The target was a 4'-phosphopantetheinyl transferase domain-containing protein from Bacillota.

Target sequence: MRHHRRAVKIASCALAGRTGHEAGRALLAALYREETGLDLPPIAVAAGGKPYFPGSGWHFSVSHTQRHAFCALSRREVGIDAEELDRNVNLALAEKILSPGEKAQFDAAPDKRRALLTFWVLKEAQVKRTGEGLRGYPNGTDFSLDDPRVTEMDGCLVAVIE

Starting minibinder: MKRILTKEELEGMTSLDLVEAIYEVLAEHGVEVPDNLLSAVQGFDDDMLEASSKEDEEEFTEAFDNLPPGVSVRFEKDENGEPQIVIEIEE

Predicted structure:
């Protein structure tokens, strides 16, 4: 029997008038029930702001944009981040966001907006996976613009890192 | 000048929106944007807004310790205990 290479479960929804937090928590509750048959357990927040299930072997990450919410549920640490494909972004931020290797890929890309957003969601998903955002920012990670962990979902670029 | 990003405004932002907001205020006033702007803002989300500790607020604010005199960016609680980000540039 072949073991699945990705054990992460992903769900999405429109905000539909809810806040991103409200939509994300409802989405998490629905996904958790689908996978476990149980109501959502208590959620605590670790130092550094990462929410988690105390005493559980389940891990989750939630992200939202102005229009959509996304949730990942896994047996391993996971991060998810999303941005609307059609959002404006200040391309001057490339000098602050990108490593030199990523900058070379960005400079060669025909669609600078998409390239910048692609690297951003990868970097954010990585930080969310580790829980080291404000306290332990990882240095020196170079992503590729064609990283398969980025997909399009509901008009968003979505990165999932396990 | 003083730009306050209220809890309500922050709830409507992705972390990229927040990076942009800080970058644009600083750049418009001729302040060199610090190299560590991203590390301060990466991973910022609604759960941070709901449950930030004093340590989280201090860590965020400390990422901006190297701004010129009279310039600050702070994550703090307001008089009512609500989270906010304050960008301040003294003239």
């Amino acid at each position: 029997m072949r073991h699945h290479r990705r054990a992460v479960k992903i769900a999405s929804c429109a905000l539909a008038g809810r806040t991103g937090h409200e939509a994300g928590r409802a989405l998490l509750a629905a996904l958790y029930r689908e996978e476990t048959g149980l109501d959502l357990p208590p959620i605590a927040v670790a130092a550094g702001g990462k929410p988690y299930f105390p005493g559980s072997g389940w891990h989750f990450s939630v992200s939202h944009t102005q229009r959509h919410a996304f949730c990942a549920l896994s047996r391993r640490e996971v991060g998810i981040d999303a941005e609307e494909l059609d959002r404006n972004v200040n391309l001057a931020l490339a000098e602050k966001i990108l490593s030199p290797g990523e900058k070379a890929q960005f400079d060669a890309a025909p669609d600078k907006r998409r390239a910048l957003l692609t690297f951003w969601v990868l970097k954010e998903a990585q930080v969310k996976r580790t829980g080291e955002g404000l306290r332990g920012y990882p240095n020196g990670t170079d992503f590729s613009l064609d990283d398969p962990r980025v997909t399009e979902m509901d008009g968003c670029l979505v990165a999932v890192i396990e | 000048m003083k730009r306050i990003l209220t809890k309500e405004e922050l709830e409507g932002m992705t972390s990229l929106d927040l990076v942009e907001a800080i970058y644009e205020v600083l750049a418009e006033h001729g302040v060199e944007v610090p190299d560590n702007l991203l590390s301060a803002v990466q991973g910022f989300d609604d759960d941070m807004l709901e449950a930030s500790s004093k340590e989280d607020e201090e860590e965020f604010t400390e990422a901006f310790d190297n701004l010129p005199p009279g310039v600050s960016v702070r994550f703090e609680k307001d008089e009512n205990g609500e989270p906010q980000i304050v960008i301040e540039i003294e003239e």

All structures, and all judgments of whether binding rose, fell or held, were computed rather than measured.

## Mutant 1: L16D + D47M

Binder Leu16 lay against target Glu83, Arg87, Val89 and Trp120, while binder Asp47 formed a salt bridge with target Arg25 and touched Pro51. Following these swaps, the complex showed severely impaired predicted binding, so the starting design remained the incumbent. The mutant could not be placed reliably. Burying a charge or losing the salt bridge might have been responsible.

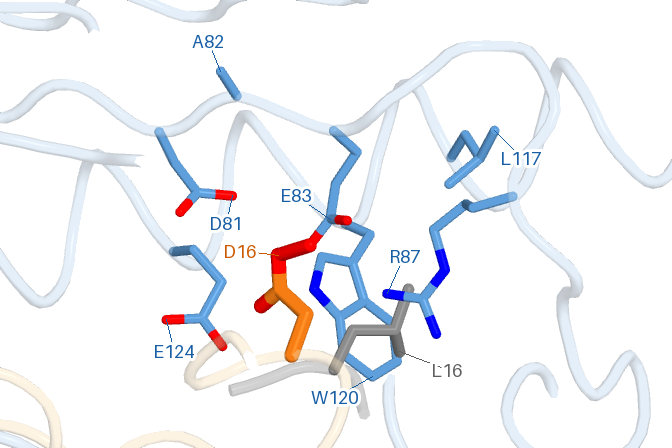
L16D near target Glu83, Arg87 and Trp120, with the old side chain gray, the new one orange and target residues blue. The close-ups each come from a single predicted structure, whose polar contacts are dashed; the text goes by what most predictions agree on, which may be fewer bonds.

## Mutant 2: V33E + E55W

Binder Val33 held target Lys96 through packing and a backbone hydrogen bond; binder Glu55 had no lasting contact. When these swaps entered the incumbent, predicted binding weakened. Trp55 reached target Leu134, but Glu33 only grazed Lys96, suggesting that an opposite charge could not replace valine's fit.

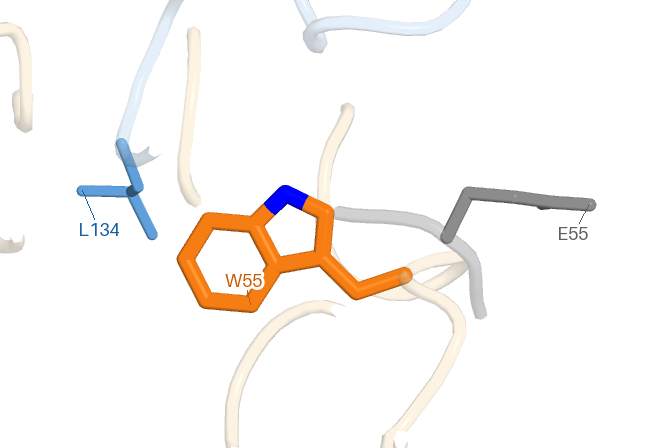
E55W near target Leu134, with the old binder superimposed on the new pose.

## Mutant 3: S39W + D56N

Binder Ser39 brushed target Gly133 and Leu134, and binder Asp56 hydrogen-bonded to the backbone of target Gly48. The mutant was predicted to bind much like the incumbent, which stayed. Trp39 met target Ile97, Lys123 and Tyr137, and Asn56 bonded to the target's Ala47 backbone instead. Lost packing elsewhere may have offset these gains.

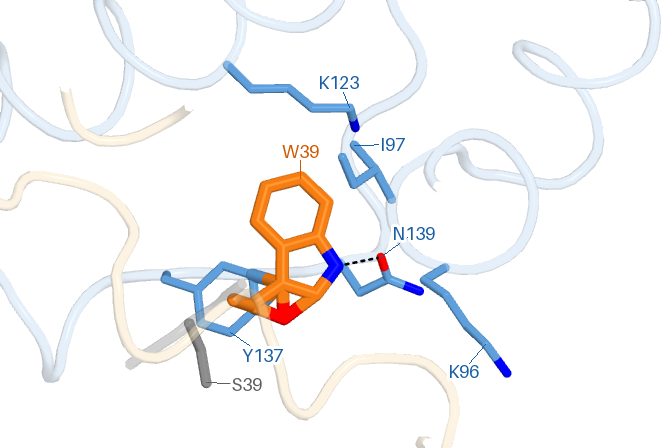
S39W near target Ile97, Lys123 and Tyr137.

## Mutant 4: L16G + E50D

Binder Leu16 sat against target Val89, Trp120 and their neighbors, and binder Glu50 against target His21. The modelled complex bound far less tightly than the incumbent. Gly16 offered only a backbone hydrogen bond to target Glu83, and Asp50 made no lasting contact. Together with mutant 1, this suggested that position 16 needed hydrophobic bulk.

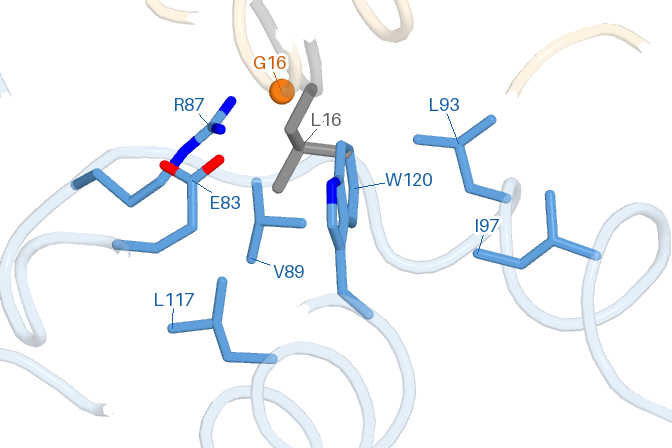
L16G near target Glu83, Arg87, Val89 and Trp120.

## Mutant 5: Q42L + A51N

Binder Gln42 rested on target Trp120, Glu124 and Val127; binder Ala51 skimmed target Val45. Following these swaps, predicted binding improved, and the mutant became the incumbent. Leu42 added target Lys123 to its contacts, while Asn51 packed against target Val45 and Gly49 and hydrogen-bonded to the latter's backbone. Either leucine's match to a largely nonpolar helix face or the new bond could have helped.

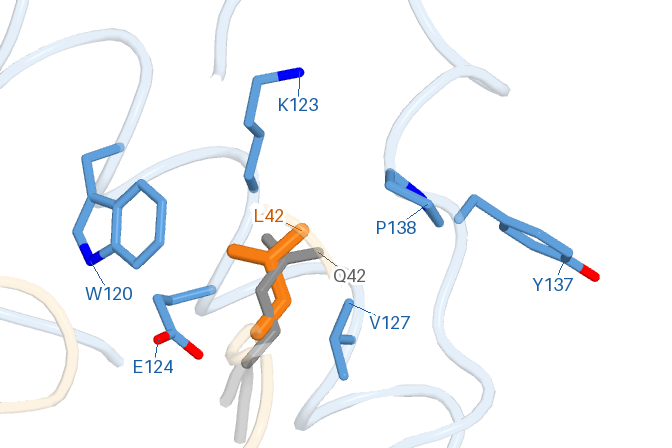
Q42L near target Trp120, Lys123, Glu124 and Val127.

## Mutant 6: Y23N + L42Y

Binder Tyr23 covered target Ala92, Leu93 and Lys96, and binder Leu42 spanned target Trp120, Lys123, Glu124 and Val127. With both swaps introduced, predicted binding weakened. Asn23 retained only Leu93, and Tyr42 lost Trp120. Asparagine was probably too small, and tyrosine may have been the wrong shape.

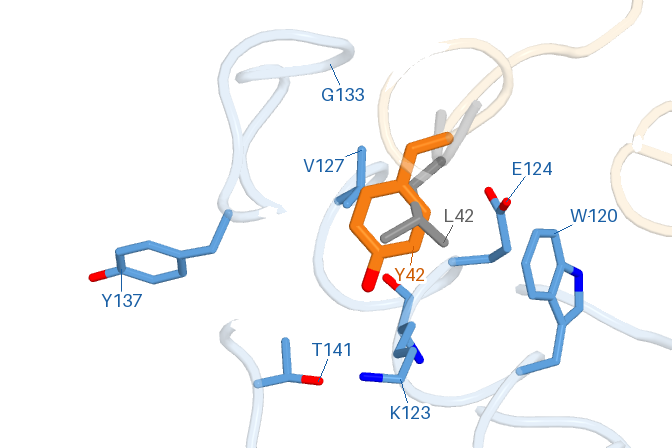
L42Y near target Trp120, Lys123, Glu124 and Val127.

## Mutant 7: L42E + E59W

Binder Leu42 occupied the target's Trp120 helix face, and binder Glu59 formed a salt bridge with target Arg135. The mutant was predicted to bind more loosely. Glu42 kept only its packing with target Val127 and approached target Glu124, likely causing repulsion. Trp59 still touched Arg135 but could not pair with its charge.

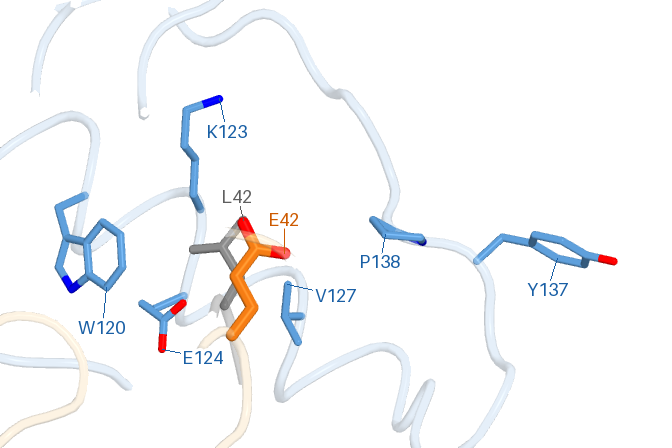
L42E near target Trp120, Glu124 and Val127.

## Mutant 8: V19Q + G43S

Binder Val19 contacted target Leu93 and Trp120, while the backbone of binder Gly43 hydrogen-bonded to target Glu124. The modelled complex bound less tightly than the incumbent. Gln19 additionally reached target Ile97, but placed a polar amide among hydrophobic residues. Ser43 traded the hydrogen bond for contact with target Gly133. Either could have been costly.

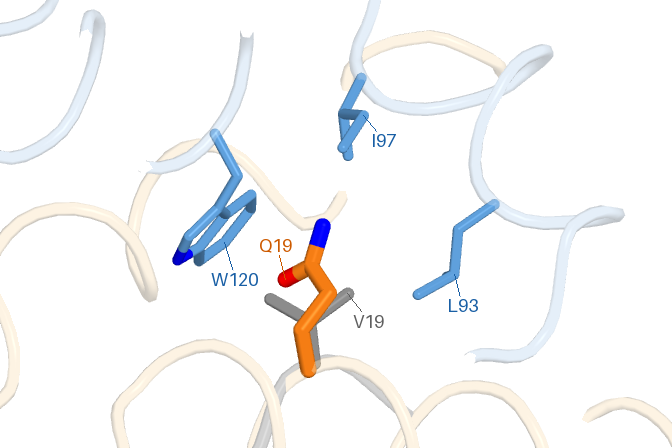
V19Q near target Leu93, Ile97 and Trp120.

## Mutant 9: Y23F + N51A

Binder Tyr23 lay across target Ala92, Leu93 and Lys96; binder Asn51 engaged target Val45 and Gly49. Following these swaps, predicted binding was impaired. Phe23 no longer reached Lys96, and Ala51 lost Gly49. The tyrosine hydroxyl, the asparagine amide or both apparently mattered.

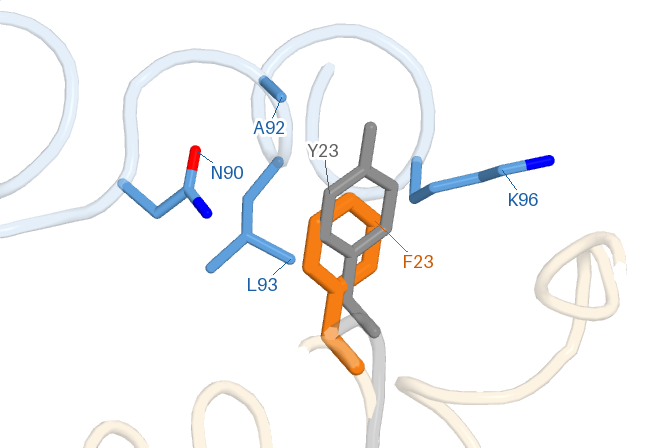
Y23F near target Ala92, Leu93 and Lys96.

## Mutant 10: S15W + N36H

Binder Ser15 hydrogen-bonded to target Trp120 and Glu124, and binder Asn36 shared a backbone hydrogen bond with target Lys96. When these swaps were introduced, predicted binding weakened sharply. Trp15 touched serine's partners without bonding to them, and His36 merely grazed target Asn139. Bulk evidently did not compensate for the missing hydrogen bonds.

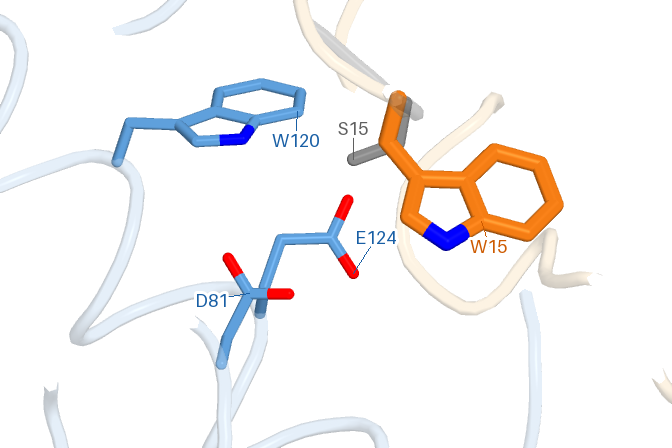
S15W near target Asp81, Trp120 and Glu124.

## Mutant 11: V19L + E20N

Binder Val19 touched target Leu93 and Trp120. Binder Glu20 formed a salt bridge with target Arg87, contacted Val89 and Leu93, and bonded to the Asn90 backbone. The mutant was predicted to bind like the incumbent and was not adopted. Leu19 added target Ile97, while Asn20 kept Leu93 and a bond to Asn90. The salt bridge was either dispensable or offset by better packing.

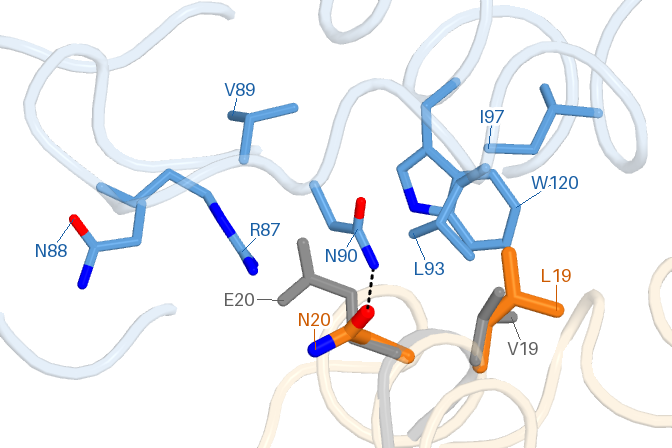
V19L + E20N near target Arg87, Asn90, Leu93, Ile97 and Trp120.

## Mutant 12: E20K + L38R

Binder Glu20 paired with target Arg87, whereas binder Leu38 only brushed target Leu93, Lys96 and Ile97. The modelled complex bound far less tightly than the incumbent. Lys20 lost nearly all contact, although Arg38 touched target Ile97 and bonded to its backbone. Positive charges probably suited neither the Arg87 nor the Lys96 neighborhood.

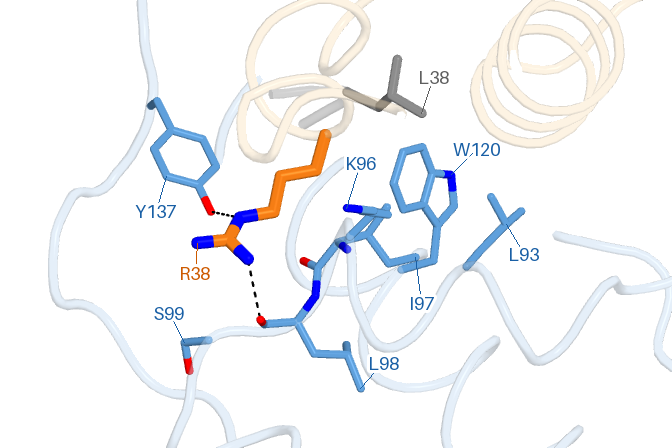
L38R near target Leu93, Lys96 and Ile97.

## Mutant 13: T14E + L16Y

Binder Thr14 hydrogen-bonded to target Glu83 and Arg87, which binder Leu16 also touched. Following these swaps, predicted binding declined. Glu14 gained a salt bridge with Arg87 but sat near the like-charged Glu83. Tyr16 left Glu83 for target Leu93 and the Asn90 backbone, and binder Glu20 lost its salt bridge. The larger residues may have crowded this site.

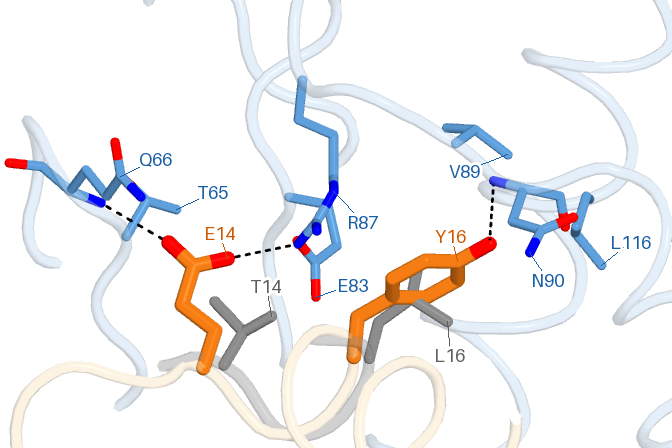
T14E + L16Y near target Gln66, Glu83, Arg87 and Asn90.

## Mutant 14: S15Y + L42E

Binder Ser15 bonded to target Trp120 and Glu124, and binder Leu42 packed against both. With these swaps in place, predicted binding weakened. The binder shifted: Tyr15 lost serine's hydrogen bonds, and Glu42 moved to target Gly133 and Leu134. Ring bulk or repulsion from Glu124 could have driven the movement.

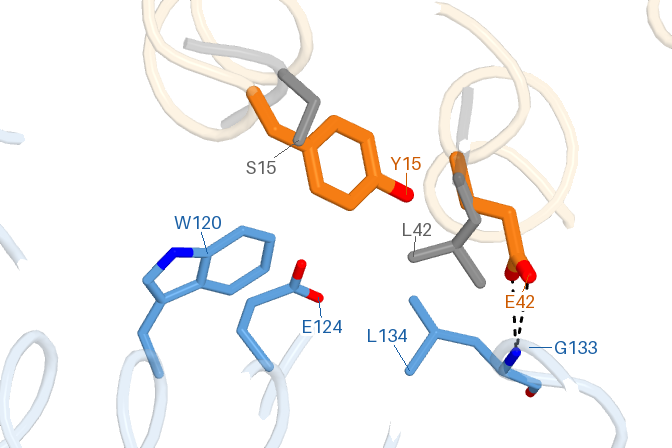
S15Y + L42E near target Trp120, Glu124, Gly133 and Leu134, with the old binder superimposed on the new pose.

## Mutant 15: L38V + A63H

Binder Leu38 lightly touched target Leu93, Lys96 and Ile97; binder Ala63 had no lasting partner. The mutant was predicted to bind more tightly and became the incumbent. Val38 settled against target Lys96, Ile97 and Trp120, and His63 hydrogen-bonded to the backbone of target Leu134. The smaller valine perhaps seated better, but the two contributions could not be separated.

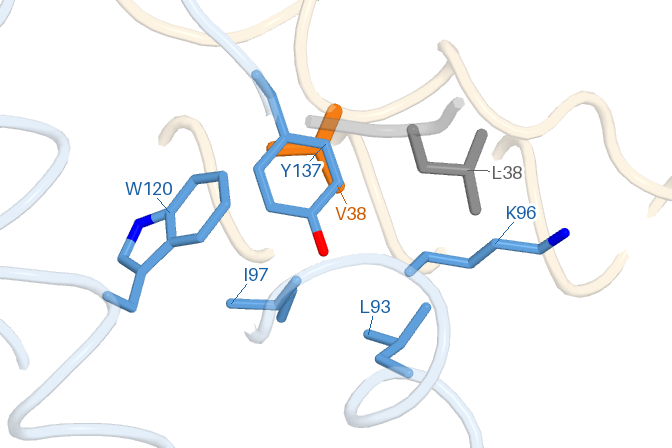
L38V near target Lys96, Ile97 and Trp120.

## Mutant 16: V38F + L42R

Binder Val38 contacted target Lys96, Ile97 and Trp120, and binder Leu42 lay along the target's Trp120 helix. The modelled complex bound less tightly than the incumbent. Phe38 gave up Ile97 and Trp120 for target Leu93. Arg42 bonded to the backbone of target Tyr137 but lost target Lys123. Both side chains may have been too large.

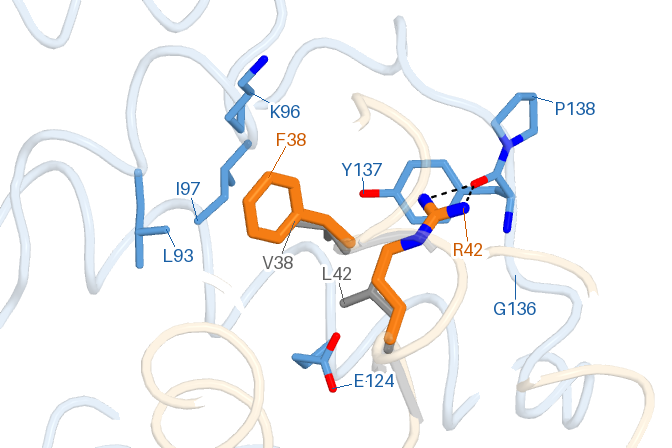
V38F + L42R near target Leu93, Lys96, Glu124 and Tyr137.

## Mutant 17: K2T + E20Q

Binder Lys2 made no lasting target contact, while binder Glu20 engaged target Arg87, Val89, Asn90 and Leu93. Following these swaps, predicted binding was essentially unchanged, and the incumbent stayed. Thr2 also found no partner, and Gln20 preserved everything except the salt bridge, again suggesting that this charge was dispensable.

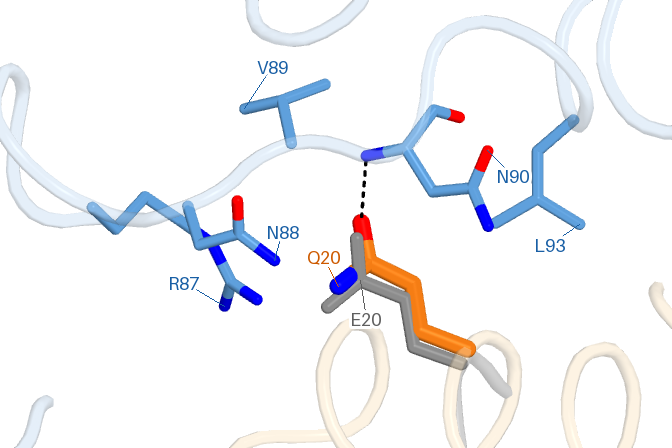
E20Q near target Arg87, Val89, Asn90 and Leu93.

## The final design

Mutant 15 was the best overall, carrying Q42L + A51N and L38V + A63H. Its interface was confidently modelled, and its predicted binding far exceeded that of the starting design.

Final sequence: MKRILTKEELEGMTSLDLVEAIYEVLAEHGVEVPDNLVSAVLGFDDDMLENSSKEDEEEFTEHFDNLPPGVSVRFEKDENGEPQIVIEIEE

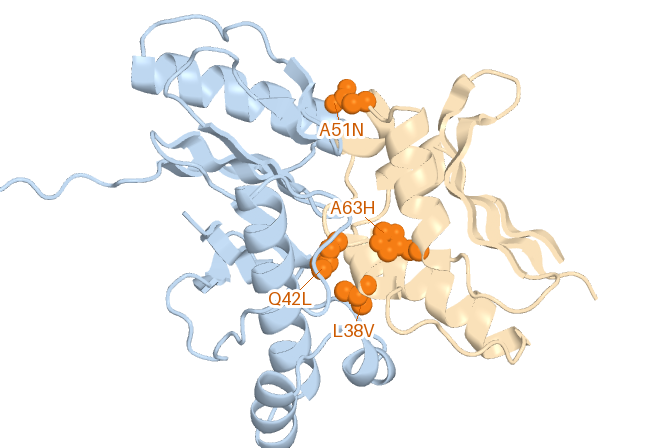
The final complex, with the target pale blue, the binder pale orange and side chains differing from the start shown as orange spheres.

## What the target wanted

Because swaps came in pairs, individual preferences remained inferences. The predictions favored aliphatic side chains around target Trp120: binder Leu16, valine or leucine at 19, Val38 and Leu42. Binder Tyr23 and Val33 extended the packing toward target Lys96.

Around this core, the predictions favored small hydrogen-bonding residues: binder Thr14 against target Glu83 and Arg87, and binder Ser15 and Gly43 against target Glu124. Binder position 20 accepted glutamate, glutamine or asparagine. Farther out, binder Asp35 and Asp47 paired with target Lys96 and Arg25, binder Asn51 met target Val45, and binder His63 bonded to the target's Leu134 backbone.

The predictions argued against aromatic rings at binder positions 15, 16, 38 and 42, glycine or aspartate at 16, glutamine at 19, positive charge at 20, 38 or 42, and acids beside target Glu83 or Glu124.